The starting design is a nanobody that sits against the tRNA-binding domain of the phenylalanine–tRNA ligase beta subunit from Parasynechococcus marenigrum, using all three CDR loops and part of its framework.

Target: SARAKGVVVGFVKDREKHPNADKLSVCQVDIGSEESIQIVCGAKNVRAGLHVPVAMVGAELPAVNLTIKSGELRGVSSNGMICSLSELGLATESDGIAELDALTDELPALGAPVA

Starting binder: EVQLVESGGGLVQPGRSLTLSCAASGFTVSDYFMGWYRQAPGKQRELVALIFDSYIIYADSVKGRFTISRDNAKNSIYLQMNSLRPEDTALYYCAKRTPDGGLFSPLGADYWGQGTQVTVSS

This is the structural model for those sequences.
């Protein structure tokens, strides 16, 4: 199957509740660049301290037939997506976003491609 | 009790249009990601379009042809399907998405309607 493009290793530096949506989190995610990117995430397992797969704006996710764009969700910008294994085509089912810390002892550098 | 009732499906010729409707009850549609998904015979269910607030996503295969919209007063979502192709033939589902997966995951829906059939055939 076609491979995801534009997905990199990120680190969730901060997670706060969305001010205007009870089930969403506003995350500051470090992908190895000078500035963090802000991502709105709906997963129940998102928390600060996680290494996660981050689909950047423009990323192509063939497993779910999506190209990621920036957006604004109830007044808060979101400039990427934190992915589950199923969204990456690496599992048929998944429960929440992928916690890379639990999947490997040898994490790639922040910003490195996630296969 | 949560209910999602789809309507508007049918048999149409290629190039024609249909509008699907989904009436929701038991929750407020504007509080959740709402979506249209479809499943053709022998294929996995796939996201067609997703809406939350002003944020809208389309599957690449329908972009430019389909439009999702929401009417908060009627607690409903719609899918305007233009320039229909035989490849759009599928059972179309309205879905309420919980935030259990990634924000835009088609696999995170916790309630589905029974679906409405769209058949595009000459």
């Amino acid at each position: 199957s076609a491979r995801a493009k534009g997905v990199v290793v990120g680190f969730v530096k901060d997670r706060e509740k969305h001010p205007n949506a009870d089930k969403l989190s506003v995350c500051q995610v470090d992908i190895g660049s000078e500035e963090s990117i802000q991502i709105v995430c709906g997963a129940k397992n998102v928390r600060a301290g996680l290494h996660v797969p981050v689909a950047m704006v423009g990323a192509e996710l063939p497993a779910v037939n999506l190209t990621i764009k920036s957006g604004e969700l109830r007044g808060v910008s979101s400039n990427g997506m934190i992915c589950s294994l199923s969204e990456l085509g690496l599992a048929t089912e998944s429960d929440g976003i992928a916690e890379l810390d639990a999947l490997t002892d040898e994490l790639p550098a922040l910003g490195a491609p996630v296969a | 009790e949560v209910q999602l009732v789809e309507s508007g499906g049918g048999l149409v010729q290629p190039g024609r249009s249909l509008t699907l409707s989904c009436a929701a009850s038991g929750f407020t549609v504007s509080d959740y990601f709402m979506g249209w998904y479809r499943q053709a015979p022998g294929k996995q269910r796939e996201l067609v379009a997703l809406i939350f607030d002003s944020y809208i996503i389309y599957a690449d295969s329908v972009k430019g042809r389909f439009t999702i919209s929401r009417d908060n007063a009627k607690n409903s979502i719609y899918l305007q399907m233009n320039s229909l192709r035989p490849e759009d033939t599928a059972l179309y589902y309205c879905a309420k998405r919980t935030p259990d997966g990634g924000l835009f995951s088609p696999l995170g829906a916790d309630y589905w309607g029974q679906g409405t059939q769209v058949t595009v055939s000459s």

Numbering runs sequentially along each chain and follows no antibody scheme. Every structure and binding outcome here is computed, not measured.

Binder residues F33, F52 and Y55 gather around target L73, while the binder's S30, D31 and D53 engage target R74. Framework residues D60 and S61 hydrogen-bond to target N65. CDR3 pairs with the target backbone at A43, K44 and G96 and covers the target's nonpolar V40, V64 and M81. This design is the reference until a better variant replaces it.

The variant F52D, S54G, D100E is less likely to bind, by the model. In the reference, F52 lies against target L24, L73 and R74, S54 grazes target E72, and D100 shares a backbone hydrogen bond with target G96. The variant cannot be placed reliably, though trading a ring for a charge beside two leucines is a plausible cost.

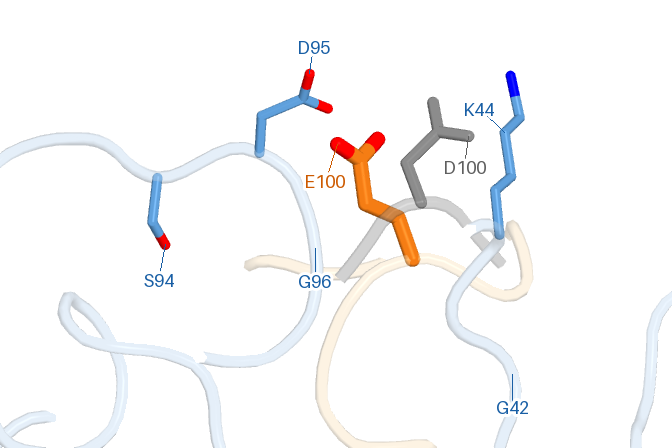
D100E beside target K44, D95 and G96, with the old side chain gray, the new one orange and target residues blue. The close-ups each come from a single predicted structure, whose polar contacts are dashed; only those that persist from model to model count as bonds in the text.

The calculation disfavors Y55H, G102E and F104I together. Y55 had covered target K69, G71 and L73, F104 had met target M81, and G102 had brushed target E87. No dependable arrangement emerges, so lost aromatic surface and crowding at binder position 102 remain inferences.

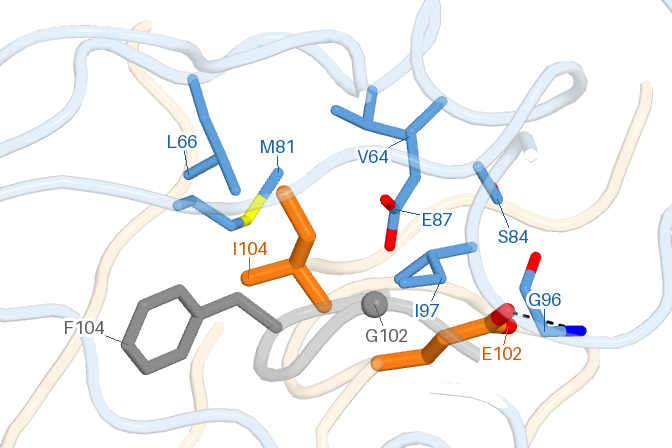
G102E and F104I among target V64, L66, M81 and E87.

R97K with L107D leaves predicted binding about the same, and neither change is kept. Binder position 97 makes no lasting contact with either side chain. Where L107 skimmed target S86, D107 meets target E93 and hydrogen-bonds to the backbone of target S94. The loss of the salt bridge from binder D31 to target R74 may offset this.

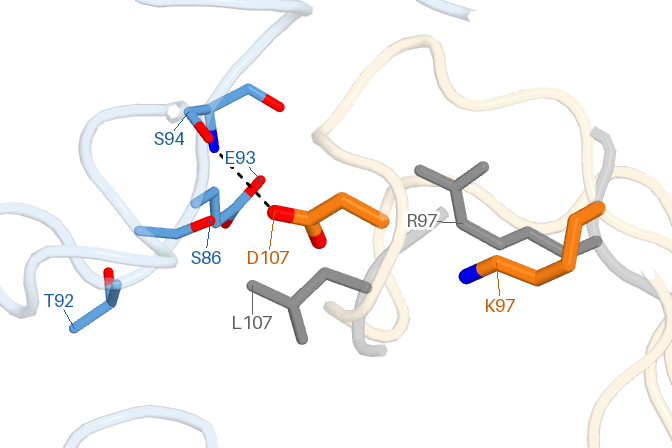
L107D and R97K, shown with target S86, E93 and S94.

Combining A59L, D100N and F104Y is predicted to weaken binding. The original residues touch target N65, G96 and M81, respectively. Tyrosine's hydroxyl may suit the methionine's surroundings poorly, but the variant's position is too uncertain to assign a cause.

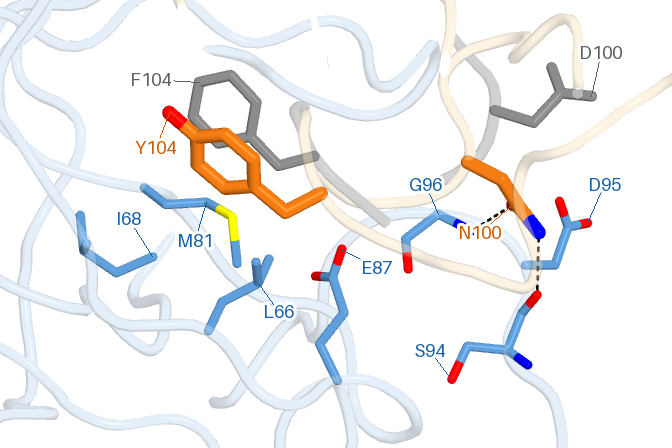
F104Y and D100N with target L66, M81, E87 and G96.

With T98N, G101R and L107D, the nanobody is far more likely to bind, by the model. N98 lightly touches target K23, where threonine had no steady partner. R101 gives up glycine's backbone hydrogen bond to target A43 and lies against target D95, an acidic neighbor suited to its positive charge. D107 contacts target E93 despite their like charges.

Elsewhere, binder I57 and P99 gain contacts with target K69 and L24, while binder Y32, F52 and D53 loosen their hold on target K23, L73 and R74. Since L107D made little difference alongside R97K, the gain probably involves the other changes, though none is isolated. All three enter the new reference.

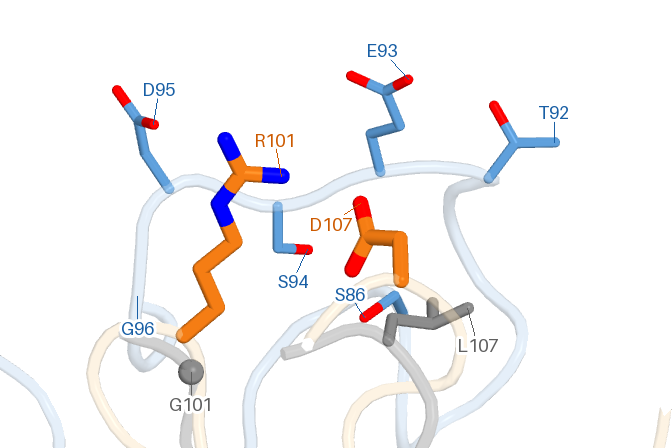
G101R and L107D along target E93, S94 and D95.

P99G with D100E is strongly disfavored by the calculation. Proline had rested against target K23, L24 and G42, whereas glycine offers a backbone hydrogen bond to target A43. E100 forms a salt bridge with target K44, but the backbone pairing shifts from target K44 to G42, and binder S105 loses its hydrogen bond to target S86. The new charge pair apparently cannot repay the lost proline and altered loop fit.

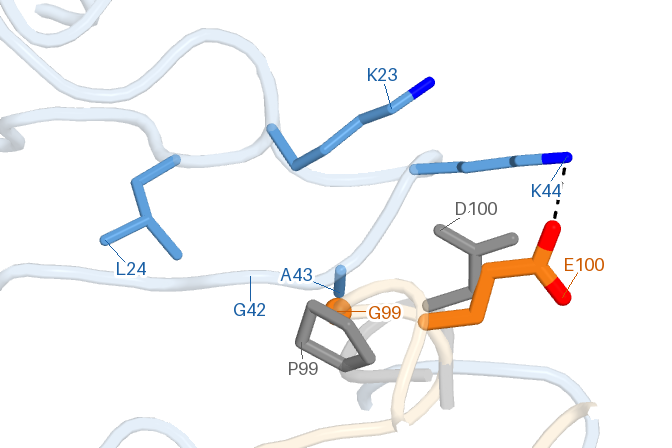
D100E and P99G near target K23, G42, A43 and K44.

Y32R and Y55R together are predicted to weaken binding greatly. Y32 had only grazed target K23, and Y55 had covered target G71 and L73. The model finds no trustworthy placement, perhaps because both arginines approach a surface already bearing positive charges.

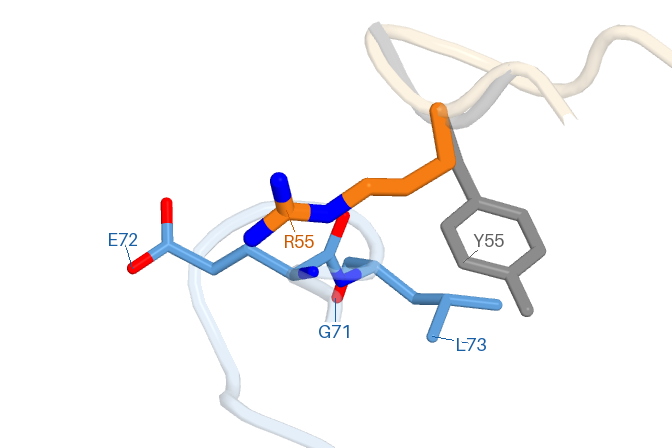
Y55R, laid onto the reference pose, beside target G71, E72 and L73.

The calculation heavily disfavors D53Y, A59N, D107N. These changes replace residues touching target R74, N65 and E93, respectively, and leave the binding geometry unresolved. Removing the acid near target R74 may cost more than is saved by neutralizing the one near target E93.

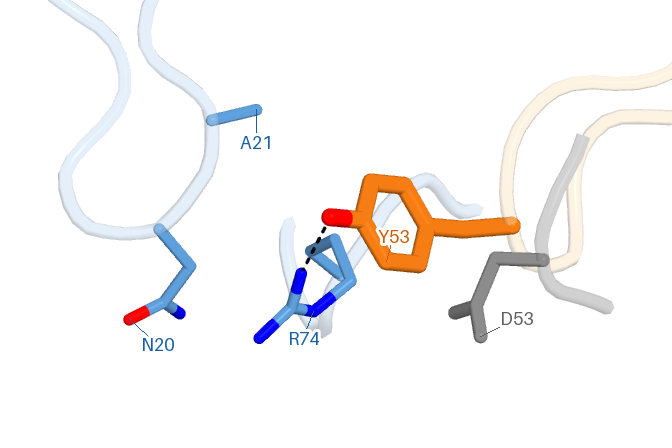
D53Y with target N20, A21 and R74.

A variant carrying D53S, Y55L and G102I is much less likely to bind, by the model. It removes the acid beside target R74 and the ring over target L73, and adds bulk where glycine skimmed target A43 and E87. Without a reliable structure, any of these could be responsible.

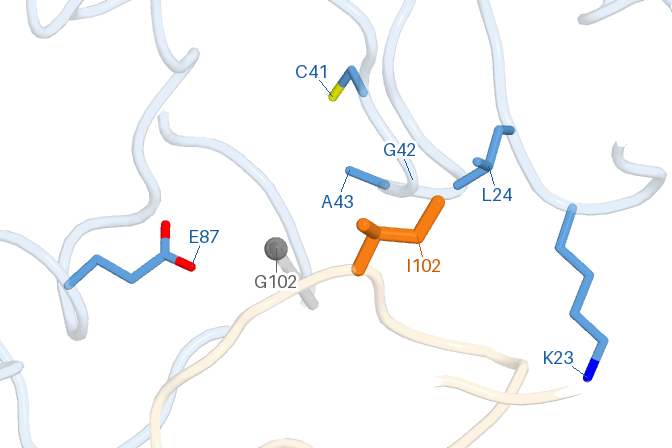
G102I, superimposed on the reference pose, near target G42, A43 and E87.

Pairing F33M with G102H is predicted to weaken binding sharply. F33 had bridged target L24 and L73, and G102 had lain near target A43 and E87. The new contacts are uncertain, but flexible methionine may replace a flat ring poorly, and histidine may not fit where glycine does.

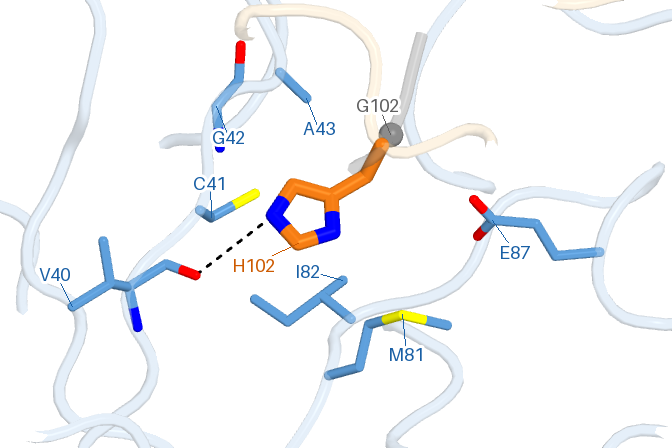
G102H among target V40, A43, M81 and E87.

R101G, F104L and D107R make binding less likely, by the model. G101 loses arginine's contact with target D95, while L104 retains phenylalanine's partners, target V64, L66, M81 and E87. R107 turns the like-charge encounter with target E93 into a salt bridge. Binder I57 also leaves target K69, and binder S105 loses its hydrogen bond to target S86, so the combined losses seem to outweigh the better charge match.

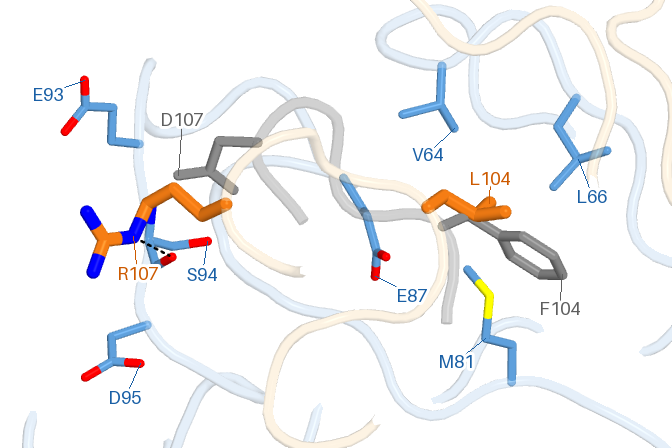
F104L and D107R with target V64, L66, M81 and E93.

S30Q with A59I is strongly favored by the calculation. Both positions keep their partners: Q30 hydrogen-bonds through its backbone to target R74, and I59 rests on target N65. Nearby, binder D53 gains a salt bridge with target R74 and binder D60 settles against target N65, although binder Y55 leaves target G71. The benefit may come from better seating of these neighbors, and cannot be assigned to either change alone. This variant becomes the reference.

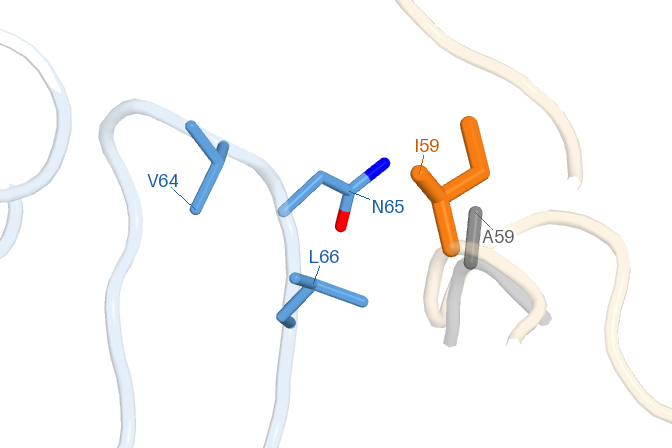
A59I beside target V64, N65 and L66.

The changes I56E, G102M and D107E are predicted to weaken binding substantially. E56 loses isoleucine's faint contact with target K69. M102 reaches target S84, S94 and G96, where glycine only brushed target E87, and E107 adds a hydrogen bond to target S86. Binder R101 gains a salt bridge with target D95 and a backbone bond to target G42. However, binder D53 loses its salt bridge with target R74, and binder P99 withdraws from target L24 and G42. The added contacts may come at the expense of more valuable ones.

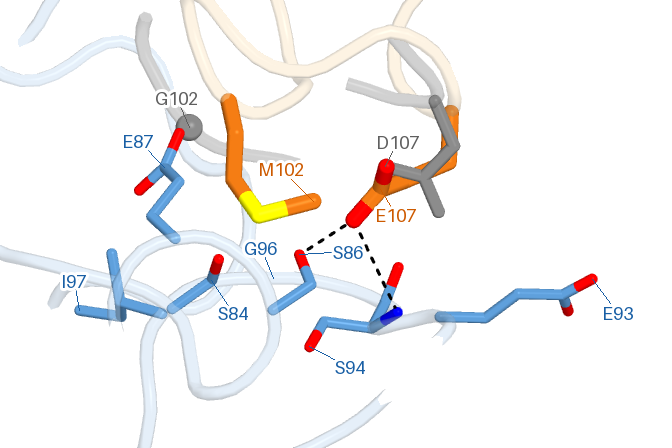
D107E and G102M with target S84, S86, S94 and G96.

By the model, I59A, D100E, F104G is far less likely to bind. It trims the side chain on target N65, lengthens the one on target K44, and deletes the ring covering target L66 and M81. No credible complex results, and the uncovered nonpolar patch is one likely contributor.

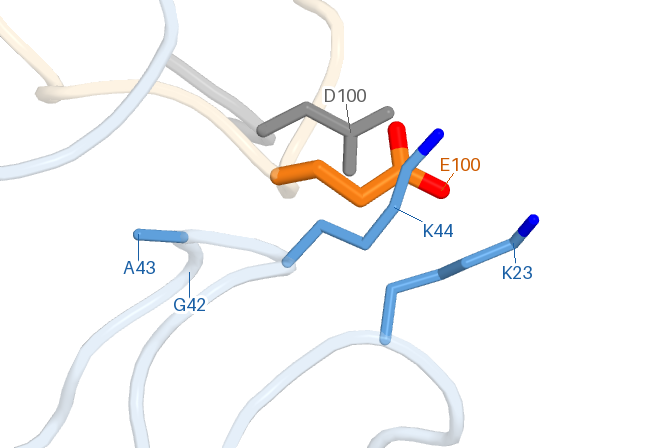
D100E near target K23, G42, A43 and K44.

The calculation strongly disfavors F52Q with Y55M. In the reference, F52 contacts target A21, L24 and R74, and Y55 leans on target L73. The variant has no well-defined placement, suggesting that flexible chains cannot stand in for this pair of rings.

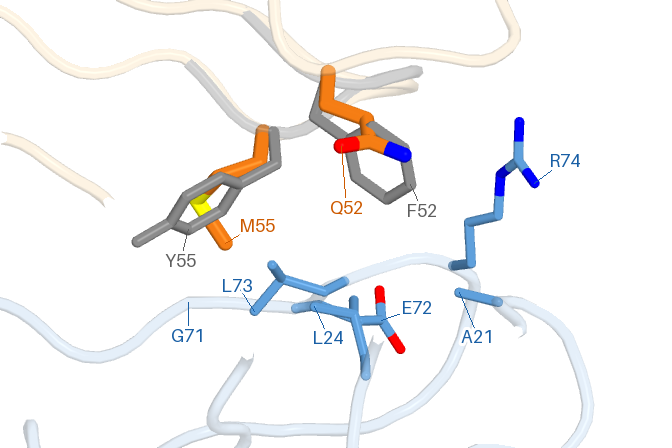
F52Q and Y55M, overlaid on the reference pose, with target A21, L24, L73 and R74.

F33Y with R101Y is predicted to weaken binding markedly. One change adds a hydroxyl to the ring against target L24 and L73, and the other removes the positive charge beside target S94 and D95. Either is a plausible penalty, but the modelled complex is too uncertain to separate them.

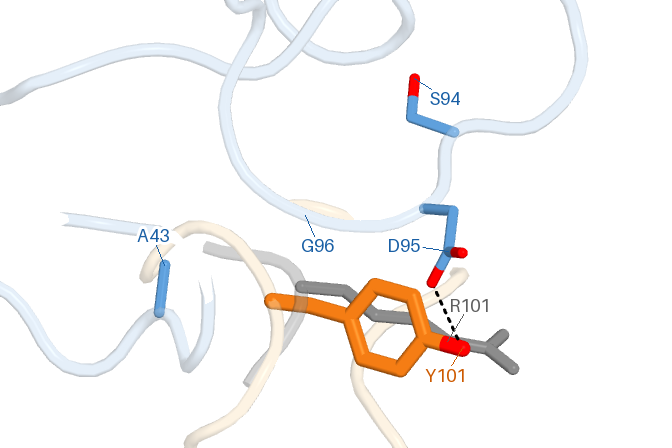
R101Y beside target A43, S94, D95 and G96.

The best design overall carries S30Q, A59I, T98N, G101R and L107D. Its interface is confidently predicted, and by the model it is far more likely to bind than the starting design.

Final binder: EVQLVESGGGLVQPGRSLTLSCAASGFTVQDYFMGWYRQAPGKQRELVALIFDSYIIYIDSVKGRFTISRDNAKNSIYLQMNSLRPEDTALYYCAKRNPDRGLFSPDGADYWGQGTQVTVSS

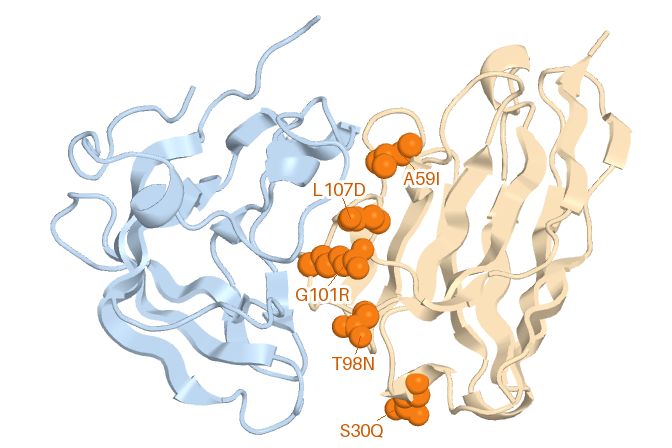
The final complex, with the target pale blue, the binder pale orange and side chains that differ from the start as orange spheres.

Because changes always come in groups, the preferences of single positions are inferred. The predictions favor aromatic cover for the target's nonpolar patches: binder F33, F52 and Y55 around target L24 and L73, and binder F104 over target L66 and M81. Around these, they favor acidic D53 and the backbone of Q30 at target R74, branched I59 with polar D60 and S61 at target N65, and basic R101, accompanied by N98, near target D95. In CDR3, they favor rigid P99 against target K23 and L24, short acids at 100 and 107, glycine at 102, and hydrogen bonds from residues 103–105 to target S86 and E87. They argue against replacing the interface rings, adding a side chain at binder position 102, or gaining a salt bridge at the expense of the surrounding fit.